A minibinder against a cGMP-dependent protein kinase interacting domain

The surface the binder covered was mostly a stretch of helix near the target's C-terminus, where leucines, valines and isoleucines alternated with polar side chains, together with a patch from earlier in the chain. The target was a cGMP-dependent protein kinase interacting domain-containing protein, and the binder was a 73-residue design with two helices joined by a loop. Every structure and every change in binding described here was computed, not measured.

Target sequence: RLETAGSNPITSDAYSDRASSRTSAYTRRENRLAALSSRPGEEISKDYRKLYESALSDNQKLKSKLQGAQFELVDIKSKLDKVAQQKQEKTSDRSSMLEVEKREKRALERKLSEMEEEMKVLAELKSDNQRLKDENGALIRVISKLSK

Starting binder: SNKEAARMLRIMLLAAQQFMDAIVEALEEGIEGGTPDPSETPAYREMFAAVAAQHEEVAEMVRELAREARRRS

Folding the sequences together gives this model.
């Protein structure tokens, strides 16, 4: 095979290396996909195990990161609510209360709009996930016949 | 062997399904827990798409294995 962009990946950071590196990565990805789709056997079994282990590791990492971010957001929201409450007490005259109410209303409307968008994405992913679950069931039945 | 390949393909399909389930659950929990970070939702969508692409690769390998088995019979 060609020893093109992959032969010196670490020592060449010039802009010609950037183009070479991008091409080499793309070619390696295409070769991996071809191997997965056209070569059943022991090498395919090793590739599946490696992909499985990598995906499981990424999943655990992402779940931990998501849980951490969720806890940080709850803490930040609590601190922001305290700051907003303190500012509300400071601006108690009639004029200041109207301005605070307008800002709170706009903030709530923006939050509602964001939640509506998030719910749309959730519904889309749930629908796609259900379709893939149905396909998975069919594929697992095909696999069962092949392994018997 | 086809038996071992079939077993590994089954494991990969189940893992992809569990991963996609976990992504949907994480997004749902974020919405219900009041964490409306609009930058997180595109990340969940992209991660789901990446796992779905891996699932399609595995699905094609299952179909190829089935075609091979039919040719032998």
């Amino acid at each position: 095979r060609l020893e093109t962009a992959g032969s010196n990946p670490i020592t060449s950071d010039a802009y010609s290396d950037r183009a070479s590196s991008r091409t080499s990565a793309y070619t390696r990805r295409e070769n991996r996909l071809a191997a997965l789709s056209s070569r059943p056997g022991e090498e395919i079994s090793k590739d599946y195990r490696k992909l499985y282990e990598s995906a499981l590791s990424d999943n655990q990492k992402l779940k931990s990161k998501l849980q951490g971010a969720q806890f940080e957001l709850v803490d930040i929201k609590s601190k922001l609510d305290k700051v907003a409450q303190q500012k509300q007490e400071k601006t108690s005259d009639r004029s200041s209360m109207l301005e605070v109410e307008k800002r709170e209303k706009r903030a709530l409307e923006r939050k509602l709009s964001e939640m509506e968008e998030e719910m749309k994405v959730l519904a889309e992913l749930k629908s796609d996930n259900q379709r893939l679950k149905d396909e998975n069931g069919a594929l697992i039945r095909v696999i069962s016949k092949l392994s018997k | 062997s086809n038996k071992e390949a079939a077993r590994m393909l089954r494991i990969m399909l189940l893992a992809a399904q569990q991963f996609m389930d976990a992504i949907v659950e994480a997004l749902e929990e974020g919405i219900e827990g009041g964490t409306p970070d609009p930058s997180e939702t595109p990340a969940y969508r992209e991660m789901f798409a990446a796992v779905a692409a891996q699932h399609e690769e595995v699905a094609e390998m299952v179909r190829e294995l089935a075609r091979e088995a039919r040719r032998r019979s």

A letter joined to a number always names a target residue, while binder residues go by position. Each trial began from the running best, and its substitutions were carried forward only if they improved on it.

We begin with K to Q at position 3, where lysine rested on S147, and I to M at position 11, which had no steady contact. This form was predicted to grip the target less tightly. Glutamine hydrogen-bonded to the backbone of S147 and methionine reached Y52, so the contacts do not explain the loss.

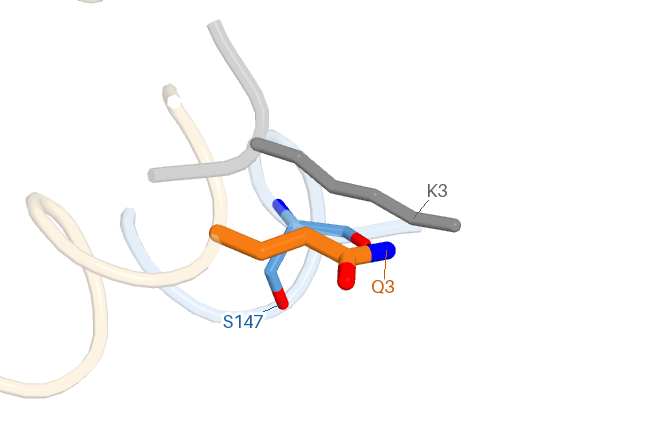
K to Q at position 3 beside S147, with the old side chain gray, the new one orange and the target blue. Here and below, any dashes link polar atoms that lie close in one sampled model; a bond that most other predictions lack is treated as absent in the text.

Next came I to F at position 31, where isoleucine lay against E118, M119 and L122. The predicted affinity trailed that of the running best. No reliable pose emerged, perhaps because the ring was too bulky there.

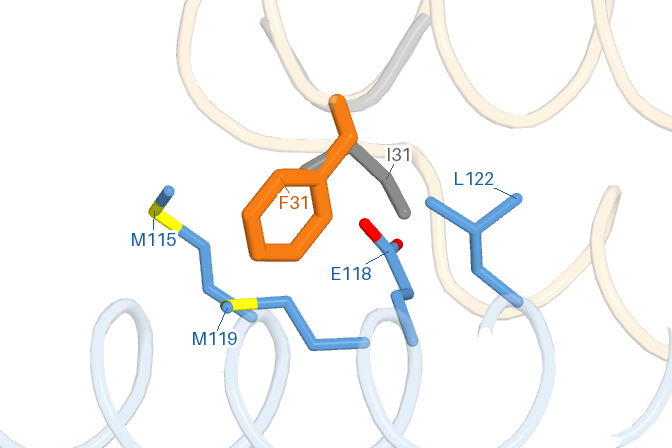
I to F at position 31, overlaid on the earlier pose near E118, M119 and L122.

Trial 3 paired L to F at position 9, which grazed I143, with R to M at position 10, which leaned on it. The variant was modelled to engage about as strongly as the running best. Phenylalanine stayed marginal while methionine touched both I140 and I143, suggesting that a nonpolar chain could stand in for arginine.

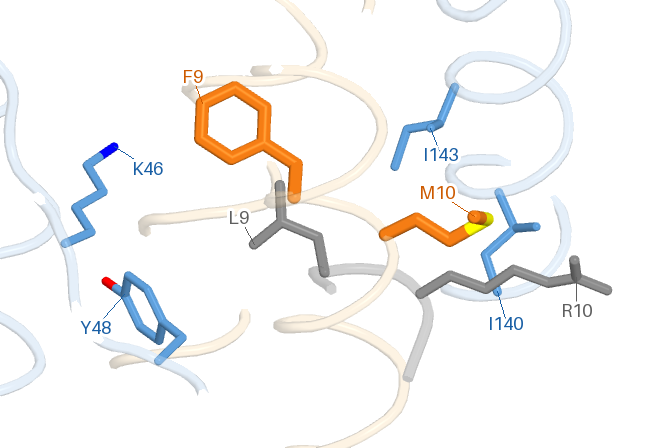
L to F at position 9 and R to M at position 10, with I140 and I143.

Trial 4 enlarged two alanines: A to F at position 6, against S147, and A to V at position 59, against L139. The computed outcome was a loss. The binder found no convincing pose, and either residue might have crowded the interface.

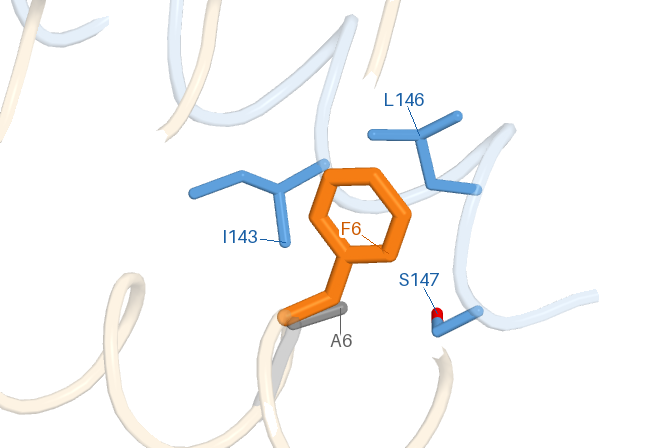
A to F at position 6, overlaid on the earlier pose near I143, L146 and S147.

Then came E to K at position 4, which had no lasting contact, and F to Y at position 48, whose ring covered L125, D128, N129 and L132. A looser grip was predicted. Tyrosine hydrogen-bonded to D128 and the backbone of N129 but left L132, and position 59 left L139. Polar bonds may have been poor compensation for nonpolar packing.

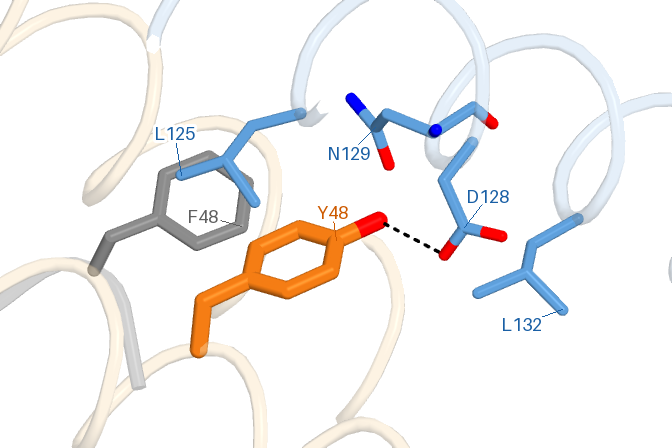
F to Y at position 48 among L125, D128, N129 and L132.

Trial 6 made P to A at position 36, in the loop, where proline only brushed E118. The predicted affinity exceeded that of the running best, and the alanine was kept. It was just as peripheral, but the binder shifted, bringing the proline at position 38 onto E118 and taking position 59 off L139. A more flexible loop may have allowed a better fit.

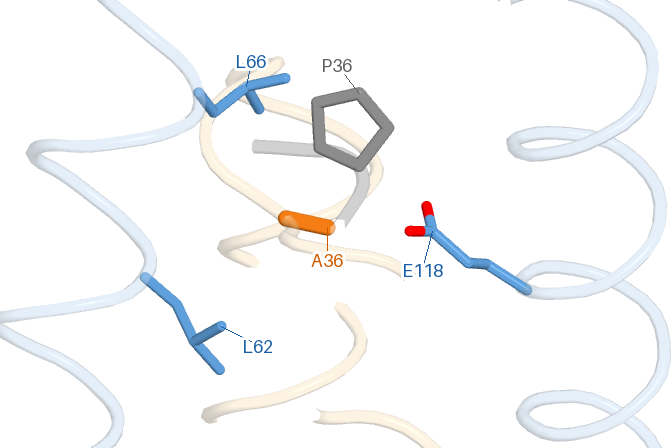
P to A at position 36 near L62, L66 and E118, with the old binder overlaid on the new pose.

Trial 7 combined E to R at position 4, again without a steady partner, and R to M at position 45, which touched V121 and formed a salt bridge with E124. The variant engaged less strongly in the prediction. Methionine retained V121, but the salt bridge vanished, as did the hydrogen bond from histidine at position 55 to N136. Either loss could have mattered.

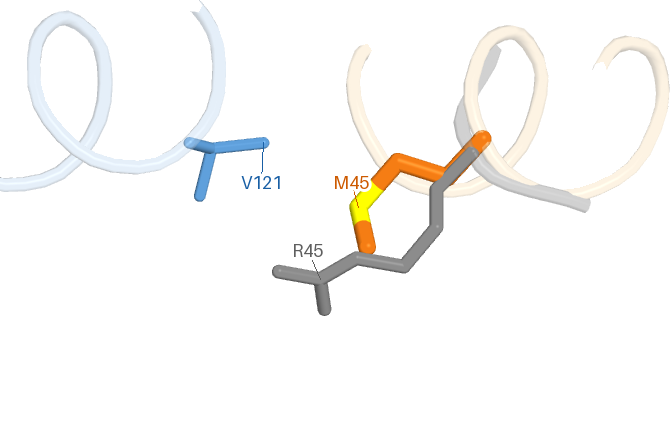
R to M at position 45 beside V121, with the old binder overlaid on the new pose.

Trial 8 brought R to Y at position 7, which had no settled contact, and A to Q at position 66, which skimmed V142 and L146. The computed outcome was roughly a wash. Glutamine settled on V142 and position 59 regained L139, while position 3 left K148 and position 6 left L146 and S147, plausibly an even trade.

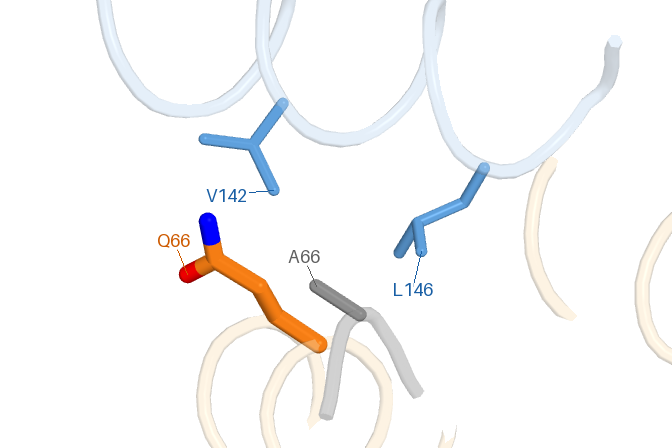
A to Q at position 66 with V142 and L146.

Trial 9 made A to L at position 6, then against L146 and S147, and L to N at position 14, against I140. This form was predicted to grip more tightly, and both substitutions were carried forward. Leucine added I143, and asparagine only grazed N136 and I140. Positions 10 and 13 moved onto I140 and position 59 onto L139, though positions 3 and 65 lost contact. Better coverage of the nonpolar patch probably helped, but neither substitution was tested alone.

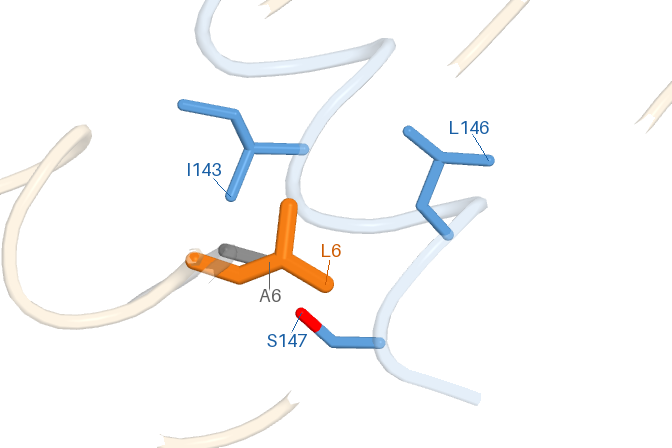
A to L at position 6 by I143, L146 and S147, with the old binder overlaid on the new pose.

Next was Q to Y at position 17, where glutamine hydrogen-bonded to N129 and lay along K133. The predicted affinity fell far below that of the running best. Tyrosine kept only K133, and its rigid ring probably fitted the site badly.

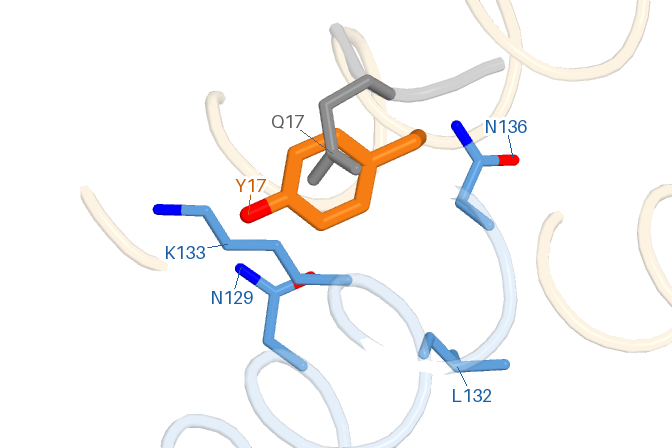
Q to Y at position 17 among N129, L132, K133 and N136.

Trial 11 made Q to K at position 17, beside N129 and K133, and R to E at position 45, the partner of V121 and E124. The variant was computed to engage far less strongly. It had no dependable pose, possibly because like charges now met at both K133 and E124.

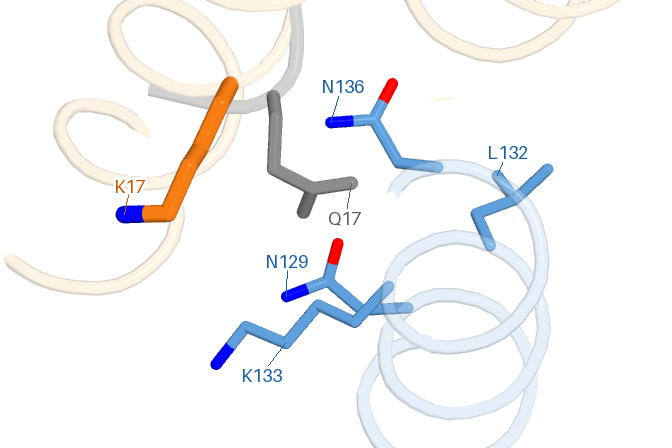
Q to K at position 17, overlaid on the earlier pose near N129 and K133.

Trial 12 shortened that same glutamine, Q to N at position 17, and added A to M at position 59, against L139. The predicted outcome was a loss. Asparagine touched N136 in place of N129 and K133, and methionine stayed on L139 while position 13 left it. Asparagine may have lacked the reach.

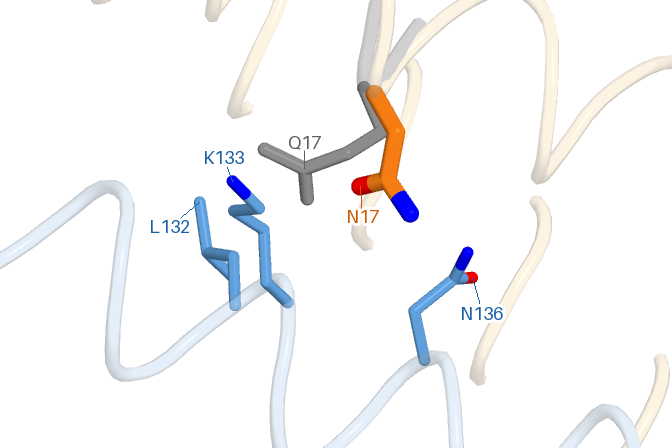
Q to N at position 17 near L132, K133 and N136, with the old binder overlaid on the new pose.

Then came M to L at position 12, which sat on I44 and Y48, and N to H at position 14, which brushed N136 and I140. The modelled grip was weaker. Leucine scarcely reached Y48 and histidine found no steady partner, so thinner packing was a likely cause.

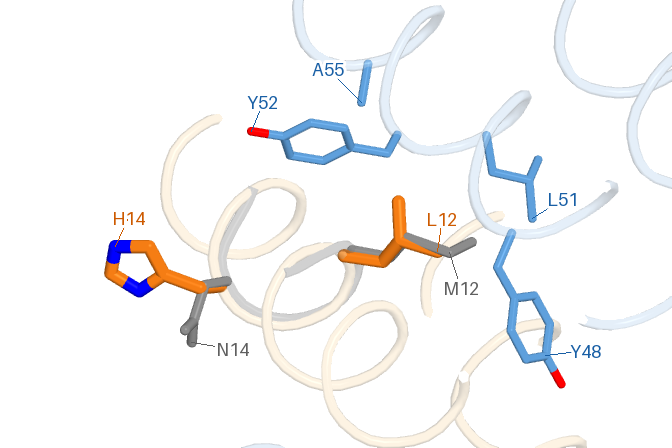
M to L at position 12 and N to H at position 14, with Y48 and Y52 drawn and the old binder overlaid on the new pose.

Trial 14 paired V to D at position 24, nestled among L125, K126 and N129, with A to K at position 43, which had no regular contact. The predicted affinity trailed by a wide margin. No trustworthy pose appeared, and burying a charge against L125 was the likelier problem.

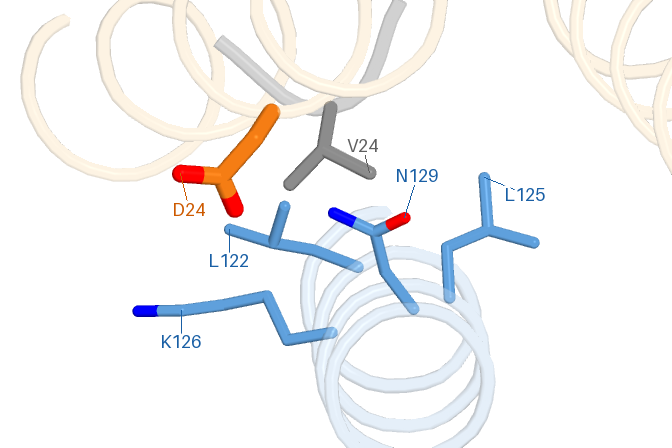
V to D at position 24, overlaid on the earlier pose near L125, K126 and N129.

Trial 15 made L to V at position 6, on I143, L146 and S147, and Q to D at position 17, on N129 and K133. The variant was predicted to engage far less strongly. Valine kept the same neighbours and aspartate formed a salt bridge with K133, but positions 10 and 13 left I140 and position 55 lost its bond to N136. The new charge pair apparently could not make up for the shifted fit.

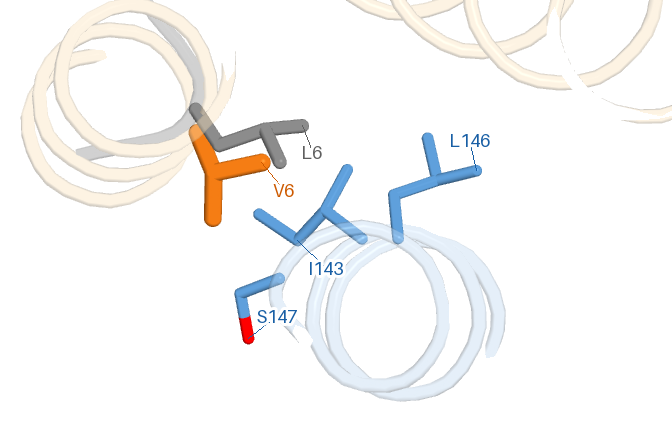
L to V at position 6 by I143, L146 and S147, with the old binder overlaid on the new pose.

Trial 16 took F to W at position 19, against L33 and A55, and E to Y at position 28, which touched L122 and formed a salt bridge with K126. The computed outcome was a loss. Tryptophan moved to N59, and tyrosine kept only L122. Either large ring may have disturbed the fit.

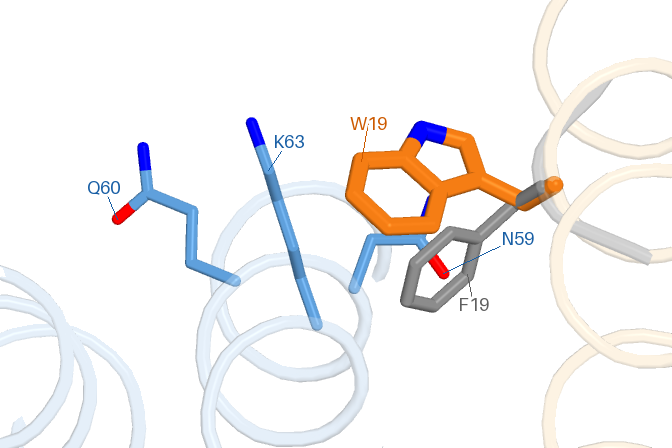
F to W at position 19 near N59, Q60 and K63, with the old binder overlaid on the new pose.

Trial 17 changed that glutamate beside L122 and K126 on its own, E to S at position 28. This form was predicted to grip about as tightly. Serine still touched L122, so the salt bridge seemed dispensable and was unlikely to explain the previous result.

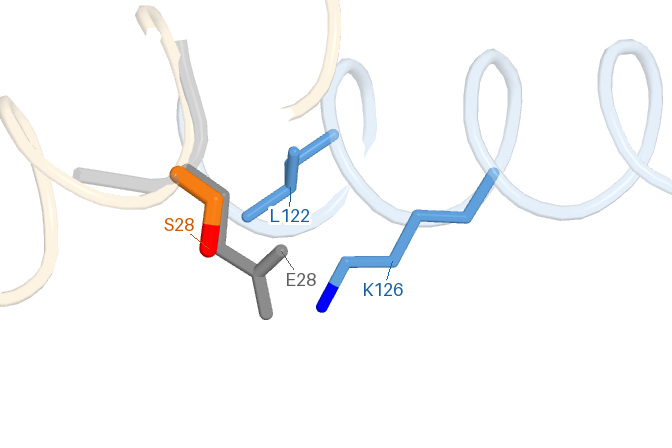
E to S at position 28 with L122 and K126.

Trial 18 combined M to V at position 12, on I44 and Y48, with Q to Y at position 17, on N129 and K133. The predicted affinity was far lower. No credible pose formed, and the tyrosine, already costly alone, could have accounted for the drop.

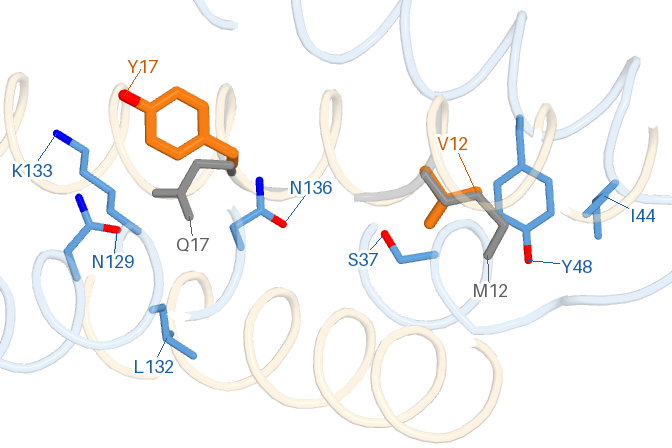
M to V at position 12 and Q to Y at position 17, overlaid on the earlier pose with I44, Y48, N129 and K133.

Trial 19 made Q to M at position 17, on N129 and K133, and D to T at position 21, which hydrogen-bonded to N129 and formed a salt bridge with K133. The variant was predicted to engage more strongly than the running best, and both substitutions were kept. Methionine stretched across N129, L132, K133 and N136, while threonine preserved the bond to N129 without the salt bridge. A flexible, nonpolar chain probably suited this site, though the credit belonged to the pair.

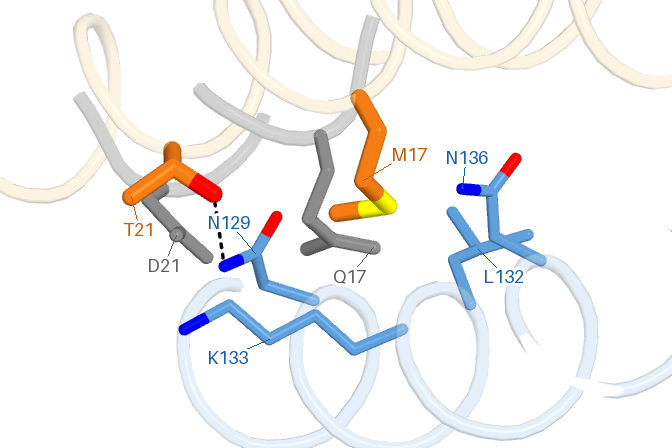
Q to M at position 17 and D to T at position 21 among N129, L132, K133 and N136.

That design was the overall best, predicted to bind far better than the start, with a confidently modelled interface. It carried leucine at position 6, asparagine at 14, methionine at 17, threonine at 21 and alanine at 36.

Final binder: SNKEALRMLRIMLNAAMQFMTAIVEALEEGIEGGTADPSETPAYREMFAAVAAQHEEVAEMVRELAREARRRS

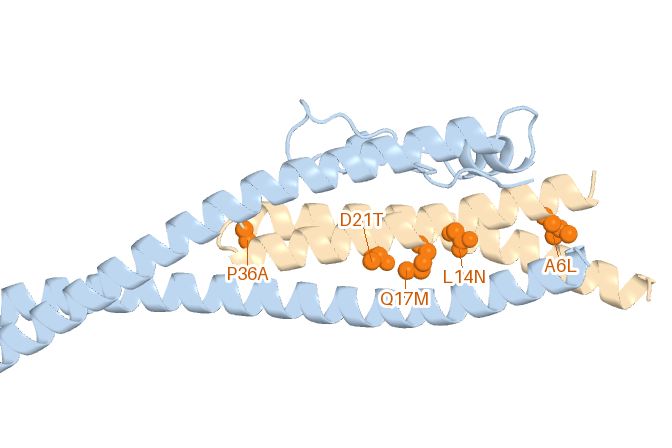
The final complex, with the target pale blue, the binder pale orange and the side chains that differ from the start as orange spheres.

So what did this target want? The predictions favored nonpolar side chains along its late helix: leucine at position 6 against I143 and L146, methionine at 17 over L132, valine at 24 against L125, isoleucine at 31 against L122, and phenylalanine at 48 over L125 and L132. Leucine at 13 and valine at 62 covered L139 but were never varied. Polar support came from asparagine at 14 and histidine at 55 bonding to N136, threonine at 21 bonding to N129, and arginine at 45 pairing with E124. The loop did better with alanine than proline at 36, while position 28 tolerated serine.

The predictions argued most directly against aromatic rings at positions 17 and 31. With less certainty, since those substitutions came in pairs, they also disfavored charged or short polar residues at 17, a charge at 24, tyrosine at 48, and giving up the arginine at 45 or the methionine at 12. Overall, they favored close nonpolar packing over extra hydrogen bonds or salt bridges.